Mutational analysis of a minibinder against an insect acylphosphatase

The target was an acylphosphatase from Neoptera, or possibly one domain of it.

Target sequence: MSLKLLSVDFEIHGKVQGVYFRKHTQEQGNQLGVRGWCMNTTRGTVIGNLQGTPDKILKMKNWLSTKGSPKSKITKAYFSNEQSISEYTQNEFIIKK

Starting binder sequence: EPLPELSPEQRRRLAAAEQAREIYEVIKDMKPEMREEMVDILGNQVNLPPRERRRYRRMARAAGNLEPFRRAIATLVLLVYKAQAAQ

Backbone model:
């Protein structure tokens, strides 16, 4: 009786490590009701996964592409492996180490 | 005297309309590209034919009057709900 949930992977390039990007991403996800996870990579990027309704996923994609944390500088955002899922596999938005 | 209960179809139409309104209110102020992405997301959930998808995407990119786009979202959400009911 509702739209299917989406799962989408992301990778964010730019000045995104050492600027509290993951913390702000977690806060944004929890505020919007988007679940998933994010982590730093050895390439200097931040990767993760988003789960949520289509409208919330679009809000989160927009934030990840254009805003991020106050000290960050986003140069490119990639989104991939977008698929419908029947239920959440996460309880919240977490930071992986 | 009790009021008649809504039929399953009536409940589906009301629920779809409510969700479409909520979605439209979220996305109407986003960039045209993001409104197009919503058309694609919903269209994928119902295997929307390419011709109809192109038509709805044009509505999503309109620079002025978004009423056609609002109606497109309402139609797409209802189609998704109908597809779920057929499973």
């Amino acid at each position: 009786m509702s739209l299917k949930l989406l799962s989408v992977d992301f990778e964010i390039h730019g000045k995104v490590q050492g600027v509290y990007f993951r913390k702000h991403t977690q806060e944004q996800g929890n505020q919007l009701g988007v679940r998933g996870w994010c982590m730093n990579t050895t390439r200097g990027t931040v990767i993760g996964n988003l789960q949520g309704t289509p409208d919330k996923i679009l809000k989160m994609k927009n934030w990840l592409s254009t805003k991020g944390s106050p000290k960050s500088k986003i140069t490119k955002a990639y989104f991939s492996n977008e698929q419908s899922i029947s239920e959440y596999t996460q309880n919240e938005f977490i930071i992986k180490k | 005297e009790p009021l008649p209960e809504l039929s399953p179809e009536q409940r589906r139409r009301l629920a779809a309309a409510e969700q479409a309104r909520e979605i439209y209110e979220v996305i109407k102020d986003m960039k045209p590209e993001m409104r197009e992405e919503m058309v694609d997301i919903l269209g994928n959930q119902v295997n929307l034919p390419p011709r109809e998808r192109r038509r709805y995407r044009r509505m999503a990119r309109a620079a002025g009057n978004l009423e056609p786009f609002r109606r497109a979202i309402a139609t797409l959400v209802l189609l998704v709900y109908k597809a779920q009911a057929a499973q």

All structures and binding outcomes described here were predicted by computer, and none was measured.

The first variant, Gln45Met, scored about level with the starting binder. Gln45, in the binder's second helix, had rested against target Lys4 and formed a hydrogen bond with its backbone. Methionine lacks the amide for that bond, and it only grazed target Leu3, Lys4, Leu6 and Pro54. These light, largely nonpolar contacts may have offset the loss. The starting binder remained the working design, the reference for each new variant until displaced.

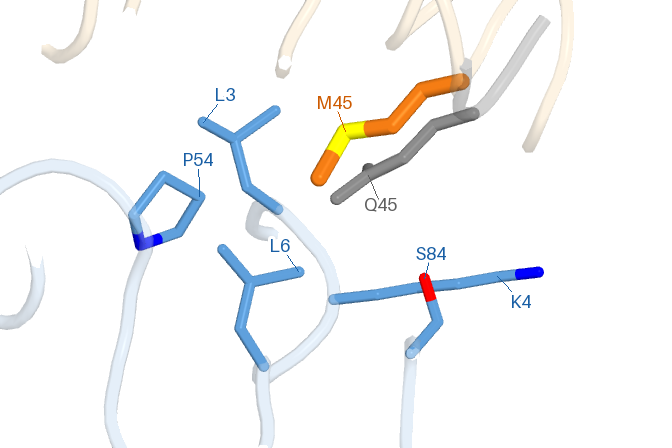
Gln45Met beside target Leu3, Lys4, Leu6, Pro54 and Ser84, with the old side chain in gray, the new one in orange and target residues in blue. Each close-up shows one of several predicted models, with close polar atoms joined by dashes; only those that persist from model to model count as bonds in the text.

Gln84Glu, in the fourth helix, left predicted binding essentially unchanged. The glutamine had been hydrogen-bonded to the backbone of target Ser2, whereas the glutamate lay against target Met1. One modest contact with the target's N-terminus had apparently replaced another, and the mutation was not kept.

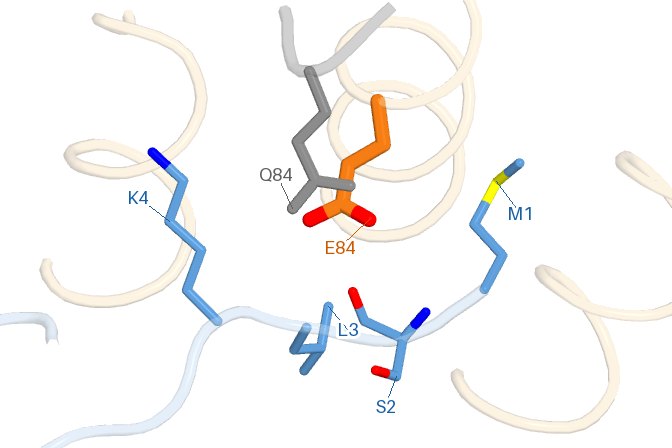
Gln84Glu with target Met1, Ser2, Leu3 and Lys4.

Ile23Met+Met38Lys+Tyr81Phe scored far below the working design, and its binding mode could not be modelled reliably. Ile23, in the first helix, had touched target Leu3 and Asp55, and Met38, in the second, had covered target Pro54, Asp55 and Leu58. Tyr81, in the fourth, had lain against target Met1 and Ser2, with a hydrogen bond to the Met1 backbone. Burying a lysine against proline and leucine would be costly, and phenylalanine lacks the tyrosine hydroxyl, but no one mutation could be singled out.

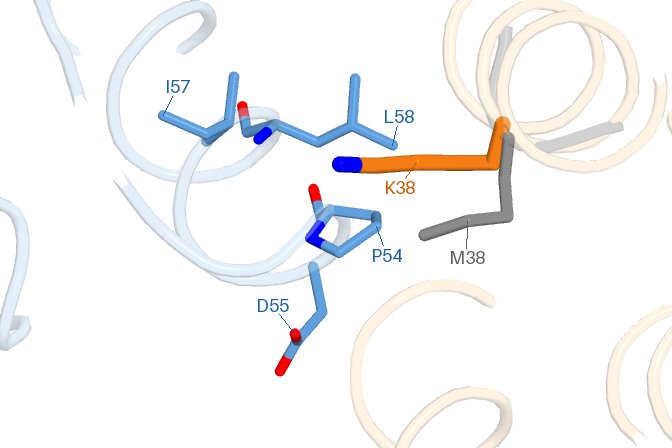
Met38Lys, laid onto the earlier design's pose, with target Pro54, Asp55, Ile57 and Leu58.

The calculation strongly disfavored Val77Ala+Gln84Lys+Gln87Met, for which it found no dependable arrangement of the complex. Val77, in the fourth helix, had packed against target Leu3, and Gln84 had bonded to the backbone of target Ser2. The binder's terminal Gln87 had made no lasting contact. Alanine would cover less of the leucine, and a lysine might be repelled by target Lys4, although these possibilities were not separated.

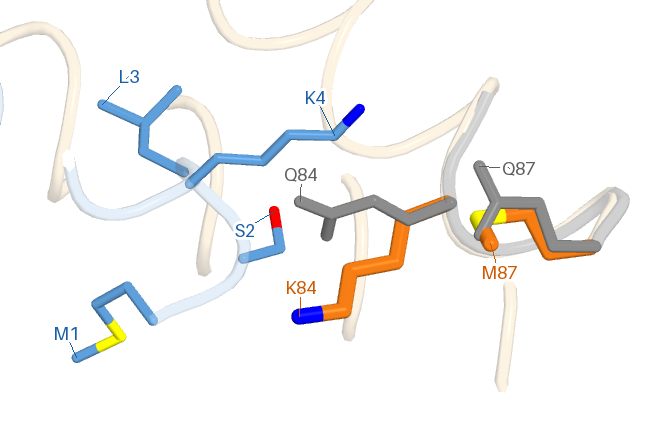
Gln84Lys and Gln87Met with target Met1, Ser2, Leu3 and Lys4.

Met30Gln was predicted to weaken binding and left the binder's placement uncertain. From the loop after the first helix, Met30 had rested on Leu58 and Lys59 of a target helix. Glutamine is similar in length but ends in a polar amide, so the result suggested that this surface called for a nonpolar side chain.

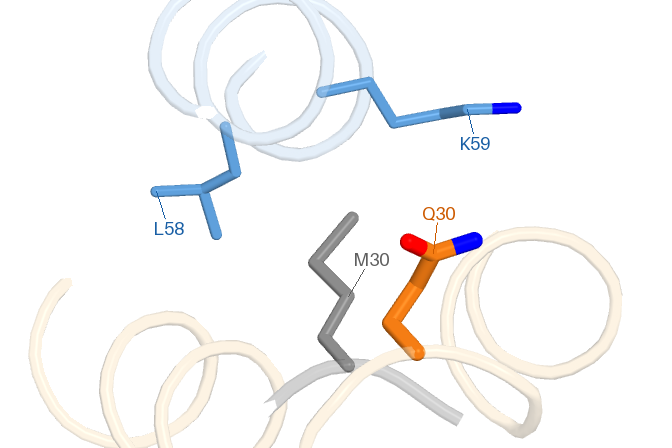
Met30Gln with target Leu58 and Lys59.

Gln45Ala also scored below the working design, without a well-defined bound structure. A methyl group could neither make the glutamine's hydrogen bond to the backbone of target Lys4 nor be expected to match its packing. Since methionine had been tolerated here, the loss of reach probably mattered more than the loss of the amide.

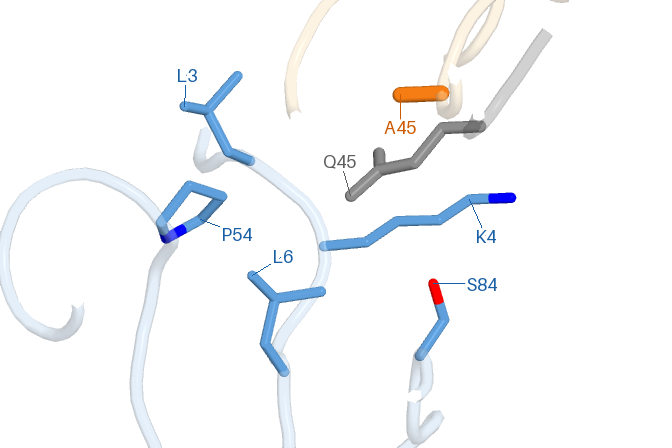
Gln45Ala with target Leu3, Lys4, Leu6, Pro54 and Ser84.

For Gln45Met+Ala62Lys+Val80Ile, the calculation showed no clear preference. Met45 gave up the contacts with target Lys4 and settled against target Leu6 and Pro54. Ile80, in the fourth helix, met target Leu3 as the valine had, while loop position 62 of the binder made no stable contact with either side chain. Elsewhere, binder Leu42 left target Leu3 and binder Tyr81 left target Ser2. Gains and losses seemed to balance, and the starting binder was retained.

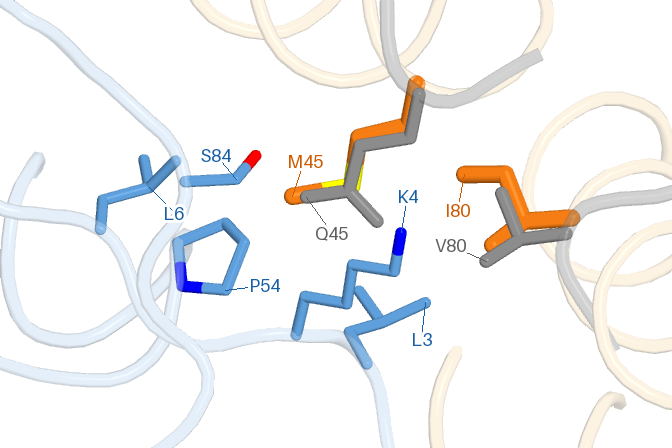
Gln45Met and Val80Ile with target Leu3, Lys4, Leu6, Pro54 and Ser84.

Ile27Ala+Tyr81Leu+Gln84Glu was predicted to bind much more tightly and became the working design. Leu81 gave up the tyrosine's contacts with target Met1 and packed against target Ser2 and Leu3. Glu84 lay along target Lys4 and bonded to its backbone, where the glutamine had bonded to that of Ser2. Position 27, in the binder's first helix, only brushed target Leu58 before and after.

Neighboring contacts shifted as well. Binder Gln19 stopped packing on target Leu3 and gained a hydrogen bond to the backbone of target Met1. Binder Gln87 gained a hydrogen bond to target Lys4, while binder Gln45 lost its bond and close packing there. Because Gln84Glu alone had made little difference, the predicted gain evidently required at least one of the other mutations. The smaller leucine may have let the target's N-terminus settle differently, but a contribution from Ala27 could not be excluded.

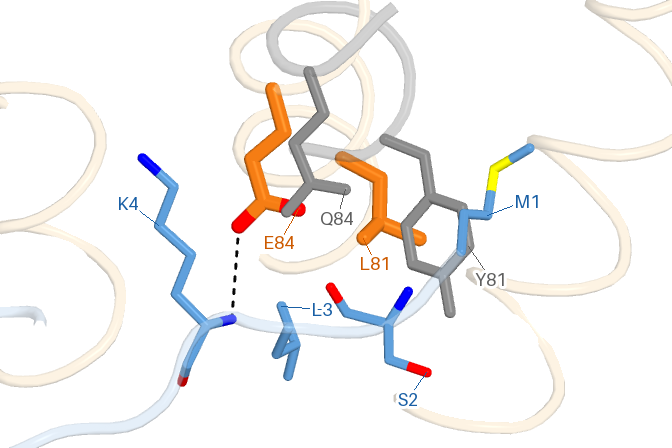
Gln84Glu and Tyr81Leu with target Met1, Ser2, Leu3 and Lys4.

Ile41Glu brought a large predicted loss, and no trustworthy model of the complex emerged. In the new working design, Ile41 of the second helix had packed against target Pro54. A carboxylate would be poorly solvated against that nonpolar ring and might also be repelled by nearby target Glu82. The mutation was discarded.

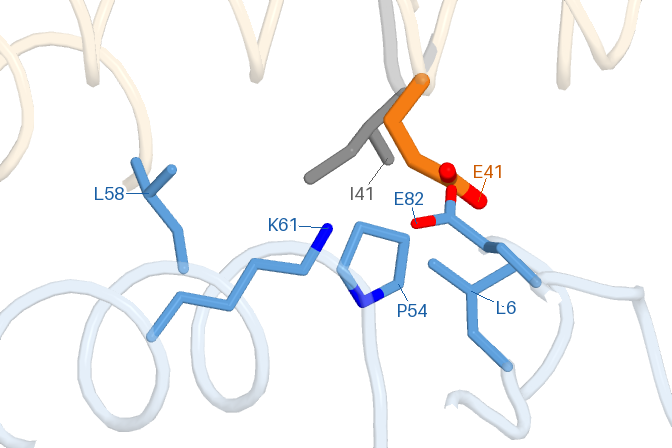
Ile41Glu, laid onto the earlier design's pose, with target Leu6, Pro54, Leu58, Lys61 and Glu82.

Glu37Phe scored far below the working design. Glu37, also in the second helix, had packed against target Leu58 and Lys61 and formed a salt bridge with the lysine, despite lying near the like charge of target Glu82. The phenyl ring touched all of these and target Ile57, but could make no salt bridge. Binder Val26, Ile41 and Leu81 picked up contacts, yet Leu81 left target Leu3, and binder Glu84 and Gln87 lost their hydrogen bonds to target Lys4. The added packing apparently could not repay the lost charge pair and the disturbance across the interface.

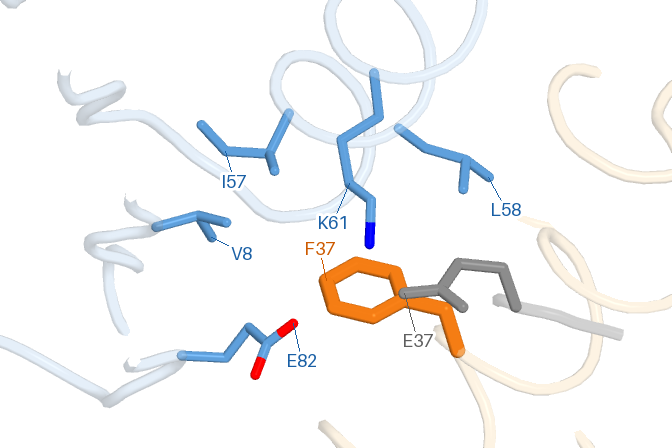
Glu37Phe with target Val8, Ile57, Leu58, Lys61 and Glu82.

Pro4Ile+Gln45Val+Glu84Asp was strongly disfavored by the calculation, which could not place the binder with any certainty. Pro4, in the binder's opening loop, had made no persistent contact, and Gln45 had only skimmed target Lys4, Leu6, Pro54 and Ser84. Aspartate is a methylene shorter than glutamate and might have fallen short of the backbone of target Lys4. Valine is also short, and its branching suits a helix poorly. Either could have contributed.

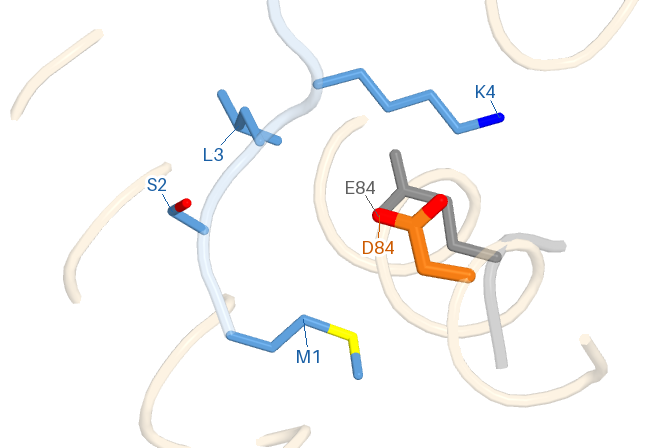
Glu84Asp with target Met1, Ser2, Leu3 and Lys4.

With Gln19Ser, binding was predicted to be much weaker. From the first helix, Gln19 had lain against target Ser2 and formed hydrogen bonds with the backbone of target Met1 and Leu3. Serine made no sustained contact, and the bond from binder Gln87 to target Lys4 also disappeared. Polarity alone thus seemed insufficient without the length to reach the target's main chain.

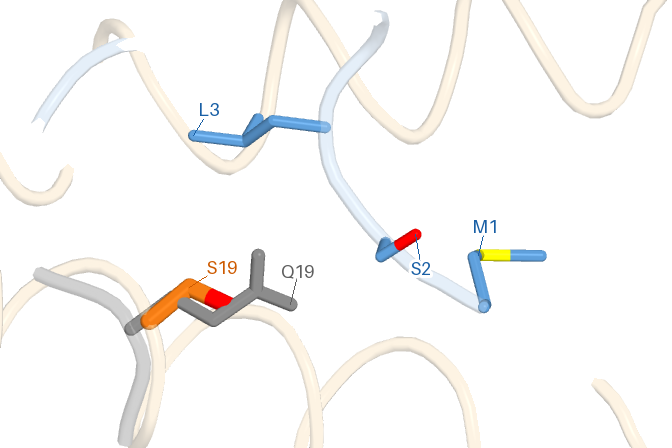
Gln19Ser with target Met1, Ser2 and Leu3.

Glu37Gln gave a predicted loss, though a smaller one than Glu37Phe. The salt bridge to target Lys61 became a hydrogen bond, the packing on target Leu58 and Lys61 lapsed, and binder Gln87 again lost its bond to target Lys4. Together, these replacements suggested that pairing with Lys61 was worth more than relief from the repulsion of target Glu82, and that a neutral hydrogen bond was only a partial substitute.

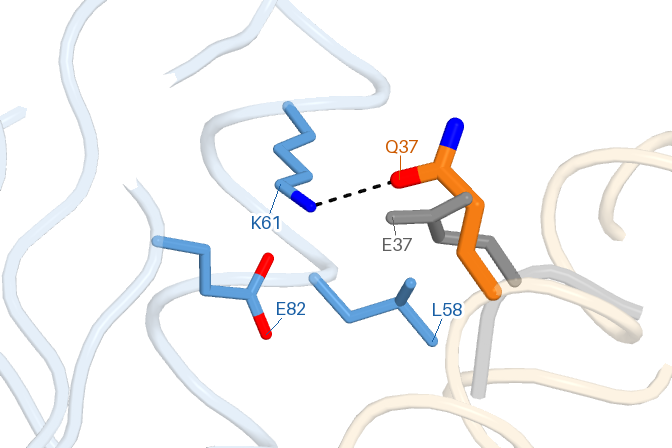
Glu37Gln with target Leu58, Lys61 and Glu82.

Glu84Arg was predicted to bind more weakly than the working design. Arginine still lay along target Lys4, but its hydrogen bond went to the backbone of target Ser2. Binder Gln45 resumed its bond and packing with target Lys4, and binder Leu81 touched target Met1, while binder Arg12 left Met1 and Gln87 lost its bond to Lys4. This partly restored the starting arrangement, perhaps because arginine cannot accept a backbone hydrogen bond as glutamate does and brings a positive charge close to the lysine.

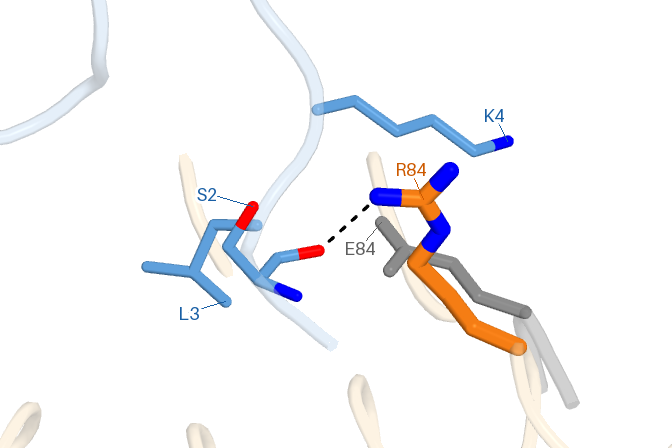
Glu84Arg with target Ser2, Leu3 and Lys4.

Gln45Met, now made in the Ile27Ala+Tyr81Leu+Gln84Glu background, produced a large predicted gain and was carried into the working design. Where glutamine had only skimmed the surface, methionine packed against target Lys4, Leu6 and Pro54. The contrast with the first variant was instructive. There, the mutation had sacrificed a hydrogen bond to the backbone of target Lys4. Here, binder Glu84 already supplied such a bond, so the long nonpolar side chain could presumably add packing at little cost.

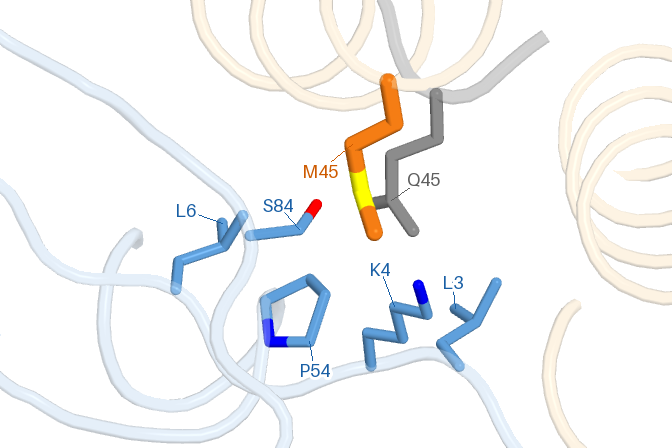
Gln45Met with target Leu3, Lys4, Leu6, Pro54 and Ser84.

Arg12Leu+Glu37Gln+Gln87Glu scored below this working design. Leu12, in the first helix, touched target Met1 as the arginine had. Glu87 turned a glancing contact with target Lys4 into a salt bridge, and binder Ile41 gained packing on target Leu6. Gln37, however, again kept only a hydrogen bond to target Lys61. Its earlier result made Glu37Gln the likeliest cause, while the separate effects of the other mutations remained unknown.

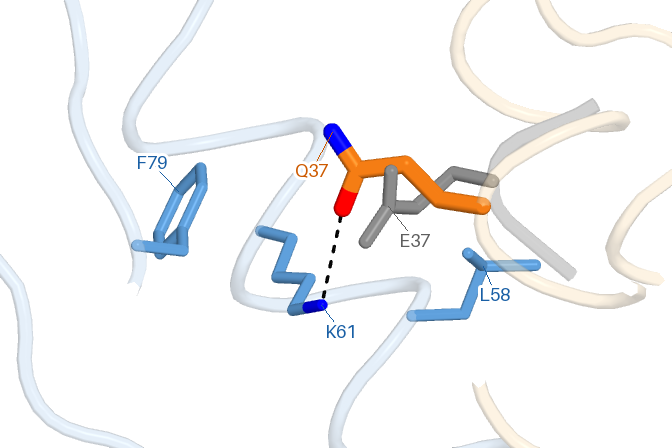
Glu37Gln with target Leu58, Lys61 and Phe79.

Val80Met was predicted to weaken binding greatly. Valine had packed against target Leu3, but methionine held no stable contact. Binder Gln19 lost its packing on target Ser2 and its bonds to the backbone of target Met1 and Leu3, and binder Glu22 came near the like charge of target Asp55. Since isoleucine had been tolerated in an earlier combination, the site appeared to suit a compact, branched side chain, with the longer methionine unsettling the target's N-terminus.

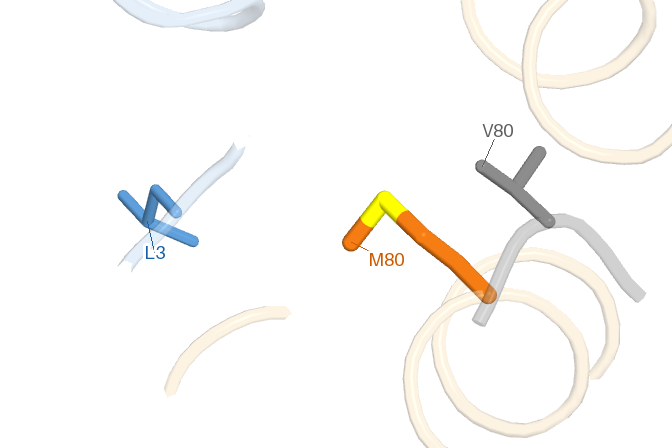
Val80Met with target Leu3.

The best design overall was Ile27Ala+Gln45Met+Tyr81Leu+Gln84Glu, which scored far above the starting binder and had a confidently modelled interface.

Final binder sequence: EPLPELSPEQRRRLAAAEQAREIYEVAKDMKPEMREEMVDILGNMVNLPPRERRRYRRMARAAGNLEPFRRAIATLVLLVLKAEAAQ

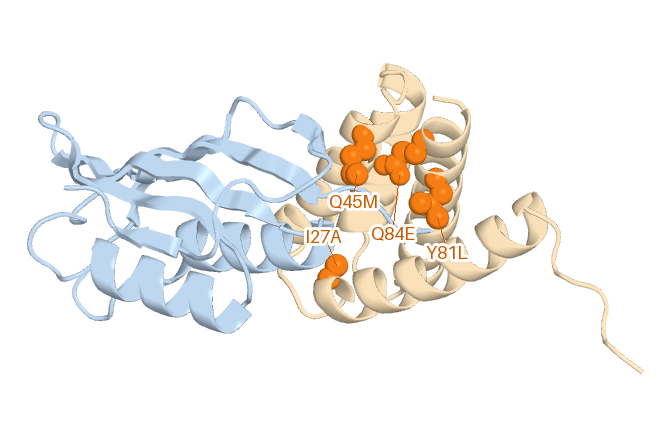
The final complex, with the target in pale blue, the binder in pale orange and side chains that differ from the start as orange spheres.

The predictions favored a binder that held the target's N-terminal segment by both its backbone and its side chains. A long amide at binder position 19 bonded to the backbone of target Met1 and Leu3, and glutamate at 84 to that of Lys4. Binder Val77, Val80 and Leu81 surrounded target Leu3, while Arg12 and Ala15 lay against target Met1. Once the Lys4 backbone had another partner, methionine was preferred at binder position 45, reaching target Lys4, Leu6 and Pro54.

Along the target helix, the predictions favored nonpolar cover for Pro54, Leu58 and Lys59, supplied collectively by binder Val26, Met30, Met34 and Met38, together with glutamate at 37 to pair with target Lys61. The changes to avoid in the binder, by the same calculations, were a short side chain at 19 or 45, a polar one at 30, an acidic one at 41, a long one at 80, a positive charge at 84 and removal of the negative charge at 37.